Scientist: What surface of spastin does this nanobody cover, and what can we learn by changing the binder?

The target sequence: MGSMEAERVRVFHKQAFEYISIALRIDEDEKAGQKEQAVEWYKKGIEELEKGIAVIVTGQGEQCERARRLQAKMMTNLVMAKDRLQLLE

The starting nanobody: QVQLVESGGGLVQAGGSLRLACIASGRRFSLYSFAWFRQAPGKEREFVAAIESNGNTTYYGESVKGRFTISRDNAKNTVYLQMNRLKPEDTAVYFCAAERFGLGEDLSPEESGFWGQGTQVTVSS

In silico complex, binder last:
């Protein structure tokens, strides 16, 4: 039970990390006309972060504790991604 | 891409202080989290301290809590490690590492992070 929720958190985190890494690479490049592409990748990443944060992990054990720590990190990433998105729009 | 250069290492007597700096080149410094690791000869690399991209969240290894302080200056693209009350056991090569946004589950940027070349800190008794 709890280990299934912990795995869901890891999957959402992995997906969010991939999308946001793409967005950051584009954002760092400074090329004109790529801002809209970065915005779209940030939005995809934010969506996955929100899904992962919403998973309820109540089980005990190392896997569940790690998943809750990961959710805390995803909350920090969510704030940062939303702040950056607001500056780009 | 971000490139990291550490500085501030050296020889110091036990009980002394030293301030390490990690200068990051590249764009969007404020979007990175940073960590310090250290490695003594014959030992595995040890987490020392980390500071998340928001600048407000810090973490410390148990052996350095209360003695070391990590900070960042986004205007100078620099991360600092203030090391106080140094002990011979703090002798190591200190590495700066960076990760986009937050750090992984174990506060380690190992999988996709960026690393500097290290700076030697030697604490004599």
């Amino acid at each position: 039970m709890g280990s299934m929720e912990a795995e869901r958190v890891r999957v959402f985190h992995k997906q969010a990390f991939e999308y946001i890494s793409i967005a950051l690479r584009i954002d760092e490049d400074e090329k004109a006309g790529q801002k809209e592409q970065a915005v779209e990748w940030y939005k995809k990443g934010i969506e996955e972060l929100e899904k992962g944060i919403a998973v309820i992990v109540t089980g005990q054990g190392e896997q569940c504790e790690r998943a809750r720590r990961l959710q805390a990190k995803m909350m920090t990433n969510l704030v940062m991604a939303k702040d950056r998105l607001q500056l780009l729009e | 891409q971000v490139q990291l250069v550490e500085s501030g290492g050296g020889l110091v007597q036990a009980g002394g202080s030293l301030r390490l700096a990690c200068i990051a080149s590249g764009r969007r410094f404020s979007l990175y989290s940073f960590a310090w690791f250290r490695q003594a000869p014959g030992k595995e690399r040890e987490f020392v301290a980390a500071i998340e991209s928001n600048g407000n969240t810090t973490y410390y290894g148990e052996s350095v809590k209360g003695r070391f302080t990590i900070s960042r200056d986004n205007a100078k693209n620099t991360v600092y490690l203030q090391m106080n009350r140094l002990k011979p056991e703090d002798t190591a090569v200190y590495f700066c590492a960076a990760e986009r946004f937050g750090l992984g589950e174990d506060l380690s940027p190992e999988e996709s992070g960026f690393w500097g070349q290290g700076t030697q800190v030697t604490v004599s008794s």

Colleague: The site is a largely helical face of the target. The structures and outcomes are all model predictions, untested by experiment. Numbering runs sequentially along each chain, with no antibody scheme, and every replacement is in the binder.

Scientist: The first candidate has G to Q at position 113, in CDR3. The starting design has no reliable placement, so its contacts are unknown. True or false: predicted binding changes very little.

Colleague: True. The pose remains uncertain, and the starting design stays as the current lead.

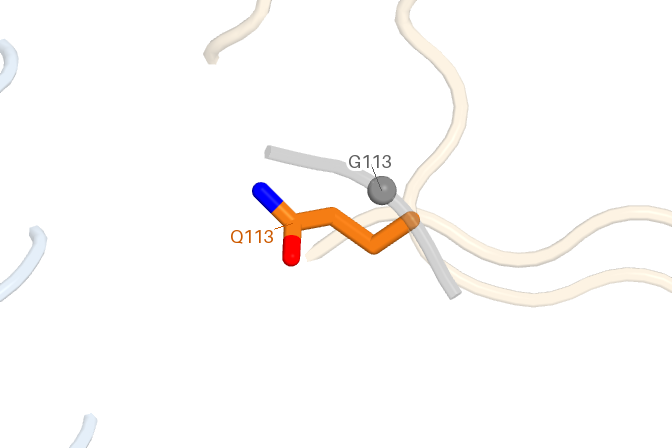
G to Q at position 113, with no target residue close enough to draw; close-ups show old side chains in gray, new ones in orange and target residues in blue. Throughout, dashed lines are the polar contacts of just the one model drawn; a bond that most other predictions lack is treated as absent in the text.

Scientist: How does E to T at position 52, in CDR2, stack up against the current lead?

Colleague: Behind it in predicted binding. A negative charge is gone, but without a dependable pose, contacts can't explain the drop.

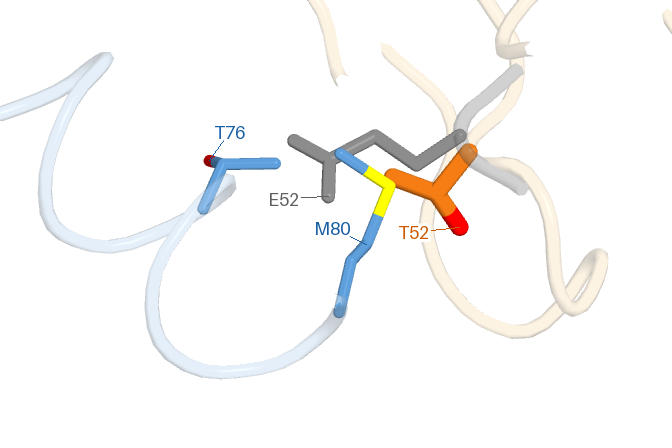
E to T at position 52, with the old binder laid onto the new pose near target T76 and M80.

Scientist: How would F to W at position 101 and E to F at position 105, both in CDR3, change the interaction?

Colleague: They likely wouldn't. Even with the extra aromatic surface, the model finds no convincing placement.

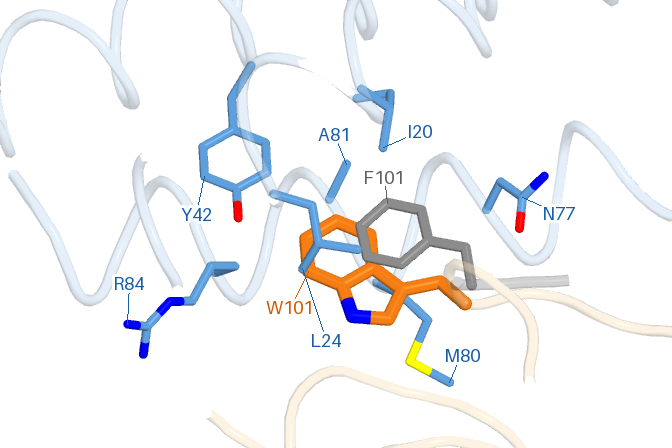
F to W at position 101, with target residues including I20, Y42 and M80.

Scientist: True or false: E to N at position 52 with R to F at position 100 would cost some binding.

Colleague: True, predicted binding falls, and the pose is still unresolved. Both candidates lacking binder E52 fare worse, hinting that the acid is useful, though either replacement could be responsible here.

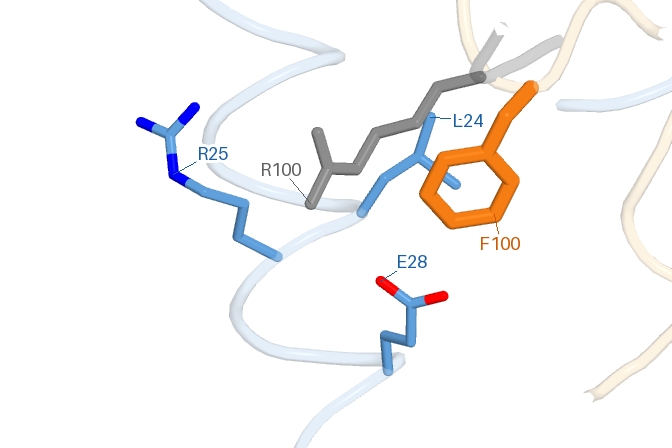
R to F at position 100, with target L24, R25 and E28.

Scientist: Next is S to A at position 53, in CDR2, again with no known contacts. True or false: the modelled binding barely moves.

Colleague: False; it improves, and this becomes the current lead. The binder now has a defined pose, with A53 against target M80. A methyl group probably suits that greasy neighbor better than a hydroxyl does.

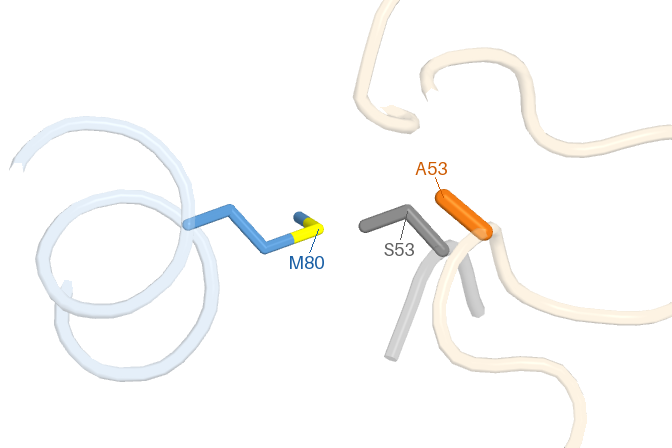
S to A at position 53, beside target M80.

Scientist: Now G to D at position 102 and L to F at position 103. G102 makes a backbone hydrogen bond to target K73. L103 makes one to target H13 and rests on F17, I20 and N77. How does this candidate compare?

Colleague: Far ahead in predicted binding, so both replacements stay. D102 makes its backbone bond to target N77 instead. F103 keeps the leucine's contacts and also presses on target H13, A16 and L49, while CDR1 gains contacts with target L24 and R84. The ring plausibly fills a hydrophobic hollow more completely, but the credit belongs to the pair.

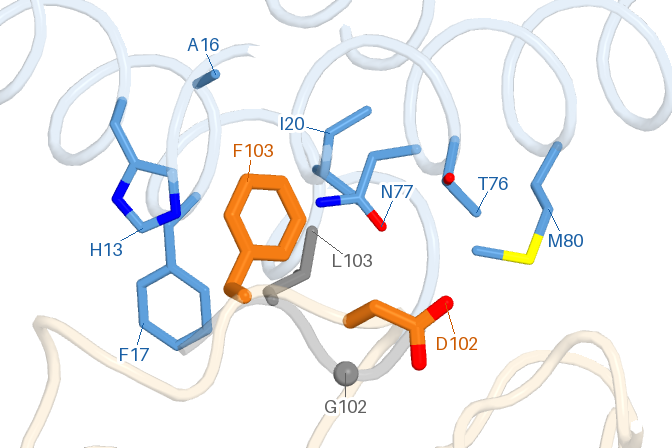
G to D at position 102 and L to F at position 103, with target residues including H13, F17, I20 and N77.

Scientist: Binder G104 only grazes target K73. What would G to A at position 104 do to the interaction?

Colleague: It is predicted to strengthen it, giving a new lead. A104 makes a backbone hydrogen bond to K73, and binder R27 bonds to the backbone of target D29, although F103 loses its bond to H13. Alanine is less flexible than glycine and may steady the loop.

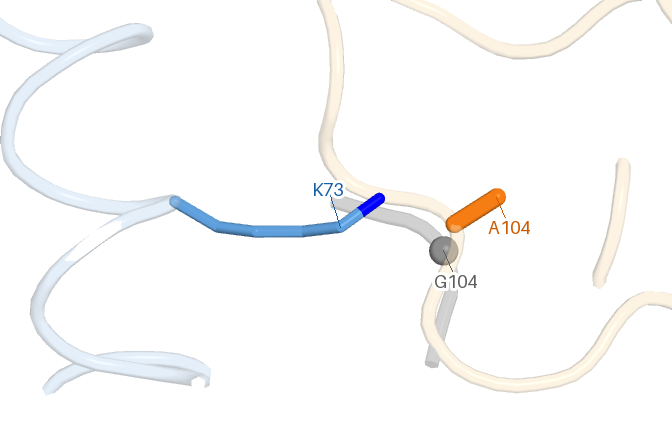
G to A at position 104, beside target K73.

Scientist: Binder F101 nestles among target I20, L24, Y42, N77, M80 and A81. True or false: F to L at position 101 would cost binding.

Colleague: True, the predicted loss is large, and the pose becomes unreliable. Leucine is hydrophobic too, so I suspect its shorter, branched shape fits this pocket poorly.

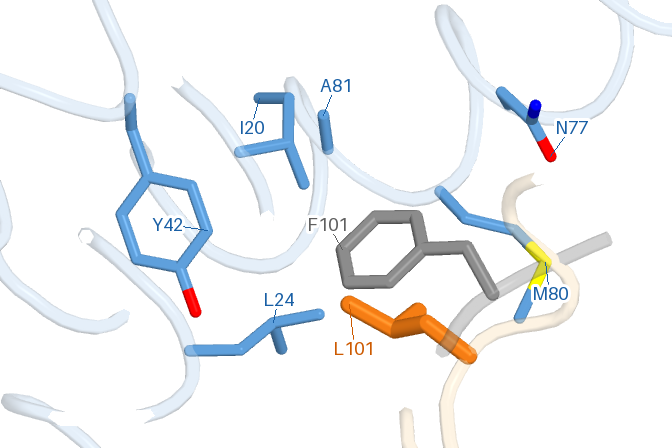
F to L at position 101, with target I20, L24, Y42, N77, M80 and A81.

Scientist: Take R to Y at position 28, in CDR1, with D to W at position 102. R28 forms salt bridges with target D27 and E30 and touches L24, E28 and the like-charged R84. D102 lies against target T76 and bonds to N77. True or false: little changes.

Colleague: False; predicted binding deteriorates sharply, and no trustworthy pose remains. Either bulky ring might crowd the interface, and I can't separate their effects.

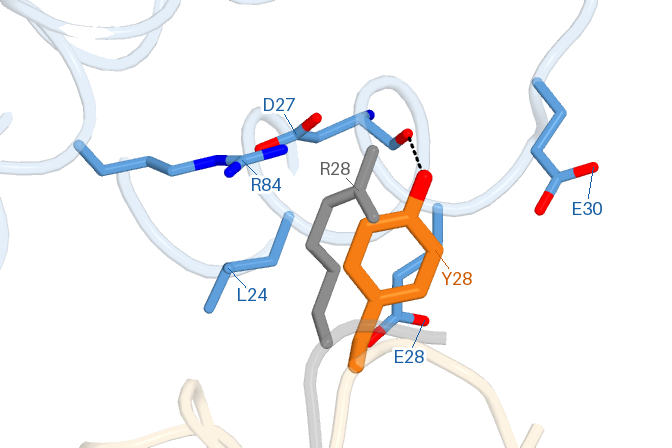
R to Y at position 28, with target L24, D27, E28, E30 and R84.

Scientist: How does R to K at position 28 stack up when paired with E to D at position 99? Binder E99 touches target F17.

Colleague: Far behind in the predictions, with no settled placement. Both replacements keep their charge, so altered reach or shape may matter at one or both positions.

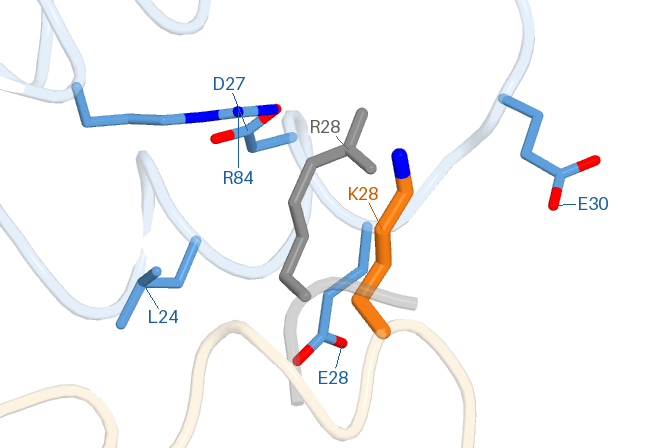
R to K at position 28, with target residues including D27, E30 and R84.

Scientist: How would N to S at position 54 with D to Y at position 102 affect things? N54, in CDR2, just brushes target T76, where D102 also sits.

Colleague: They are expected to weaken binding greatly, and the model can no longer place the binder with confidence. A large ring at 102 is again a suspect, though it comes with another replacement.

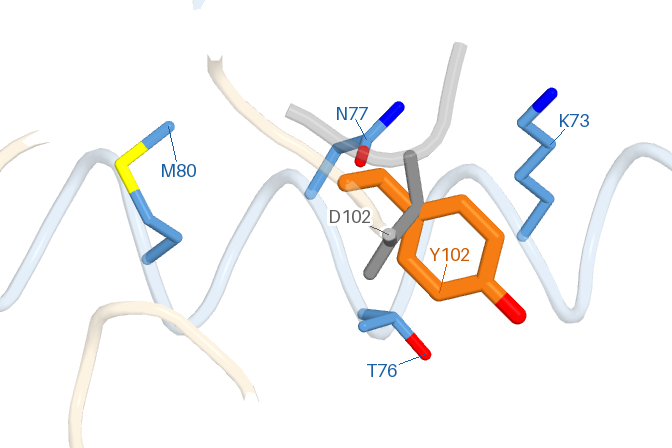
D to Y at position 102, with target K73, T76, N77 and M80.

Scientist: Then true or false: N to S at position 54 alone would cost binding.

Colleague: False; predicted binding is retained, and the lead is unchanged. S54 touches target M80, while binder R27 loses its bond to D29. That points to Y102 as the previous candidate's problem, perhaps through crowding near target T76 and N77.

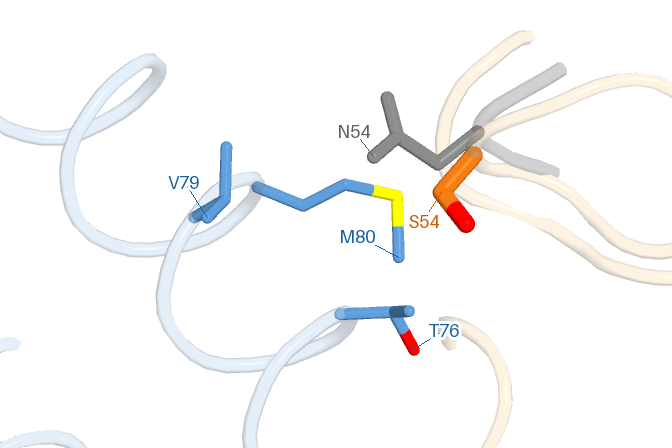
N to S at position 54, with target T76, V79 and M80.

Scientist: Consider R to L at position 28 with E to S at position 110. R28 has those salt bridges, while E110, in CDR3, has no lasting target contact. True or false: binding stays much the same.

Colleague: False; predicted binding improves, and both are carried forward. L28 lies against target L24, D27 and E28, and S110 meets target F17. Binder R27 now forms a salt bridge with D27, though it also nears the positive R84. The neighboring arginine seems to take over the charge pairing, so 28 need not be charged. Neither replacement can claim the gain alone.

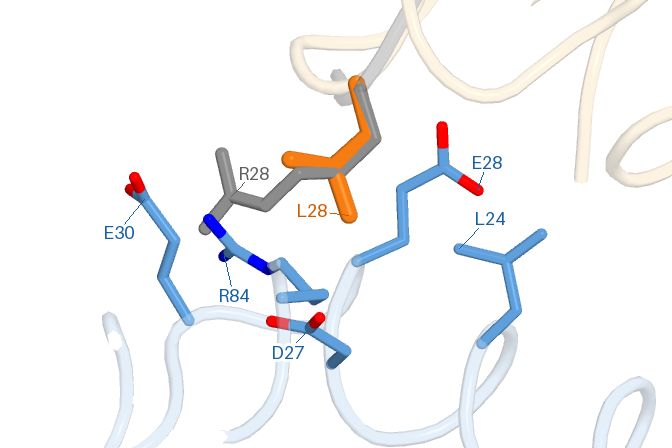
R to L at position 28, with target L24, D27, E28, E30 and R84.

Scientist: Binder F103 contacts target H13, A16, F17, I20, L49 and N77. Where does F to A at position 103 stand against the current lead?

Colleague: Far behind on predicted binding. A103 merely skims target K73, and binder L31, R100 and D102 each lose a contact. A new salt bridge from binder E105 to target R66 doesn't compensate. This single replacement suggests that the ring is an anchor.

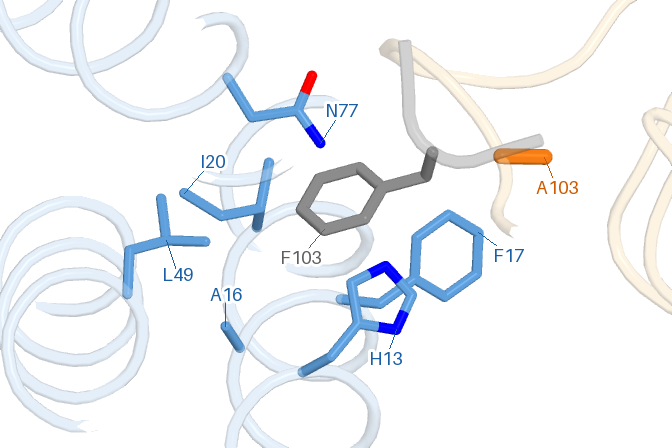
F to A at position 103, with target residues including A16, F17, I20 and L49.

Scientist: How would F to S at position 103, in that same hollow, and S to D at position 110, next to target F17, change the interaction?

Colleague: They would weaken it greatly, the model predicts. S103 retains only F17, and D110 has no stable partner. New hydrogen bonds from the binder to target S21 and T76 don't rescue it. The emptied hollow could be explanation enough, so the part played by D110 is unclear.

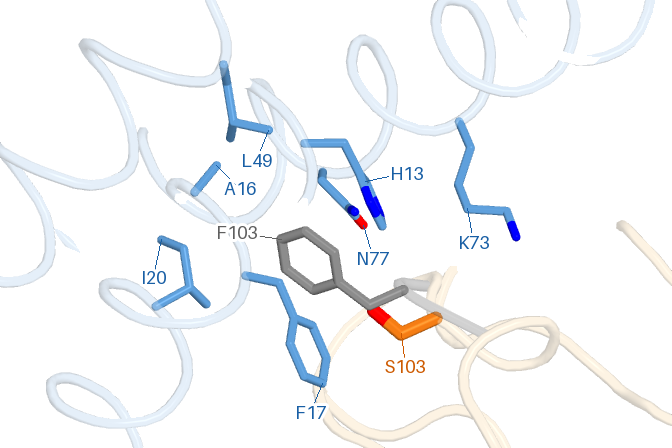
F to S at position 103, with target residues including F17, I20 and L49.

Scientist: Now N to F at position 54 with F to W at position 101. N54 lightly touches target T76 and M80, and F101 fills its pocket by Y42. True or false: binding would suffer.

Colleague: True, the computed loss is large. F54 meets target N77 and M80, W101 misses Y42, and binder L31 and A53 both lose M80. The added bulk may shift the binder, but either ring could do that. W101 appeared harmless earlier only in a design with no reliable pose.

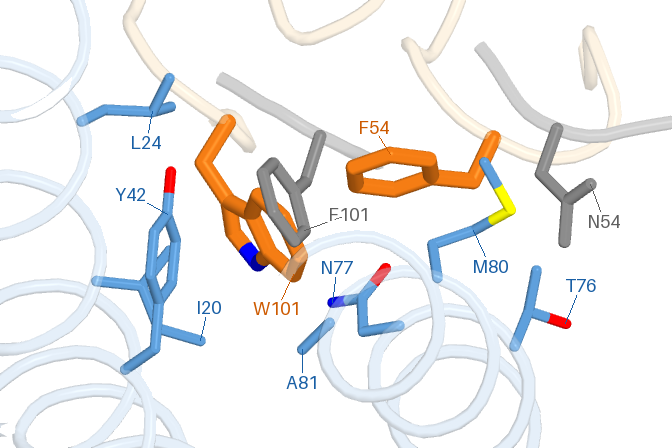
N to F at position 54 and F to W at position 101, with target residues including Y42, N77 and M80.

Scientist: Take L to I at position 31 with D to T at position 102. L31, in CDR1, spans target L24, M80 and R84, while D102 contacts T76 and N77. True or false: the effect is minimal.

Colleague: False; predicted binding drops steeply. T102 keeps the aspartate's contacts, but I31 holds only L24. Binder L28 and Y32 lose L24, and R27 loses its salt bridge to D27. Isoleucine's branch near the backbone may disturb CDR1, although T102 can't be cleared.

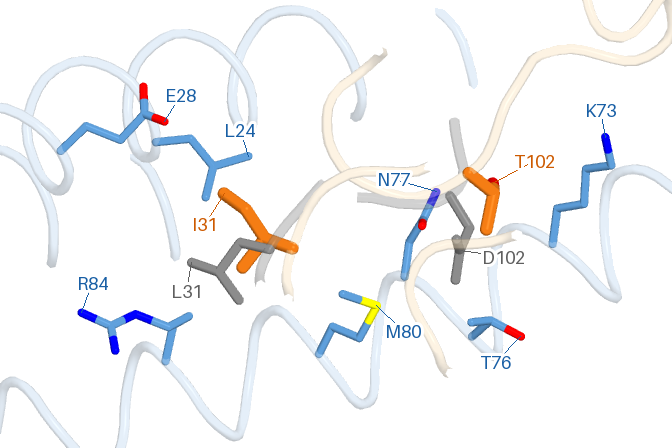
L to I at position 31 and D to T at position 102, with target residues including L24, T76, M80 and R84.

Scientist: How does F to M at position 101, in the pocket, compare when joined by D to N at position 106? D106 forms a salt bridge with target R66.

Colleague: Roughly level in predicted binding, so the lead stays. M101 keeps target I20, M80 and A81, N106 has no persistent contact, and CDR1 gains backbone bonds to target E28 while losing some packing. Flexible methionine may adapt to the pocket where leucine can't, and the R66 bridge looks dispensable in this combination.

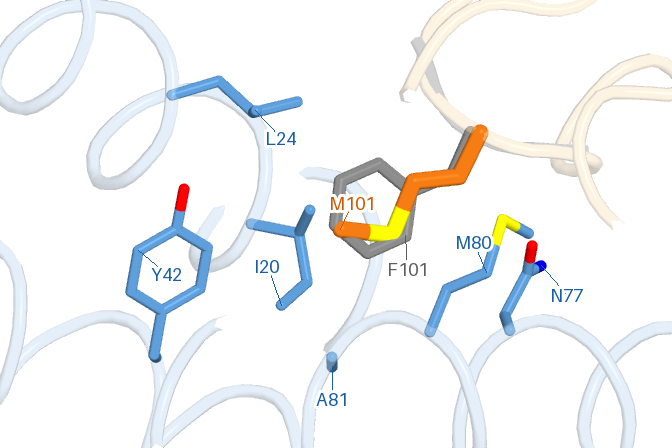
F to M at position 101, with target residues including I20, M80 and A81.

Scientist: Which design is best overall?

Colleague: The one with S to A at position 53, G to D at 102, L to F at 103, G to A at 104, R to L at 28 and E to S at 110. Its predicted binding is far better than the start's, and its interface is modelled with confidence.

Its sequence: QVQLVESGGGLVQAGGSLRLACIASGRLFSLYSFAWFRQAPGKEREFVAAIEANGNTTYYGESVKGRFTISRDNAKNTVYLQMNRLKPEDTAVYFCAAERFDFAEDLSPSESGFWGQGTQVTVSS

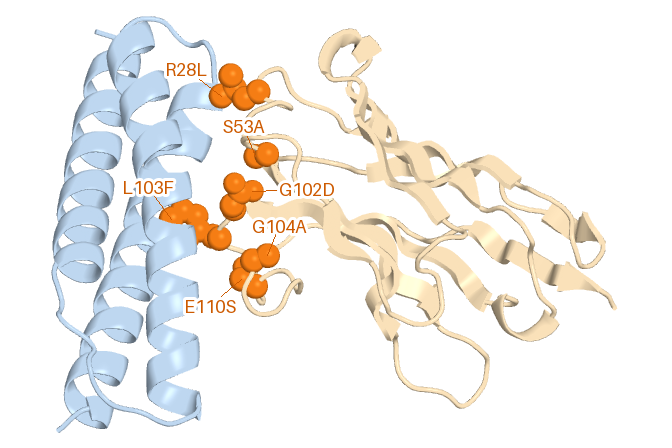
The whole final complex, with the target in pale blue, the binder in pale orange and side chains that differ from the start as orange spheres.

Scientist: So what does this target want from a binder?

Colleague: The predictions favor hydrophobic anchors in CDR3: F103 by target A16, F17, I20 and L49, and F101 among I20, L24, Y42, M80 and A81, where methionine may also serve. Between them, D102 makes a backbone bond to target N77, and alanine is preferred over glycine at 104.

Around that core they favor binder A53 against target M80, leucines at 28 and 31 over target L24, and a small serine at 110 by F17. Charges pair up at the edges, binder R27 with target D27 and E30, and binder E52 with target K73.

They argue against small residues at 103, leucine at 101 and large rings at 102. Less certainly, they disfavor removing the acid at 52, isoleucine at 31 and added bulk at 54 and 101 together.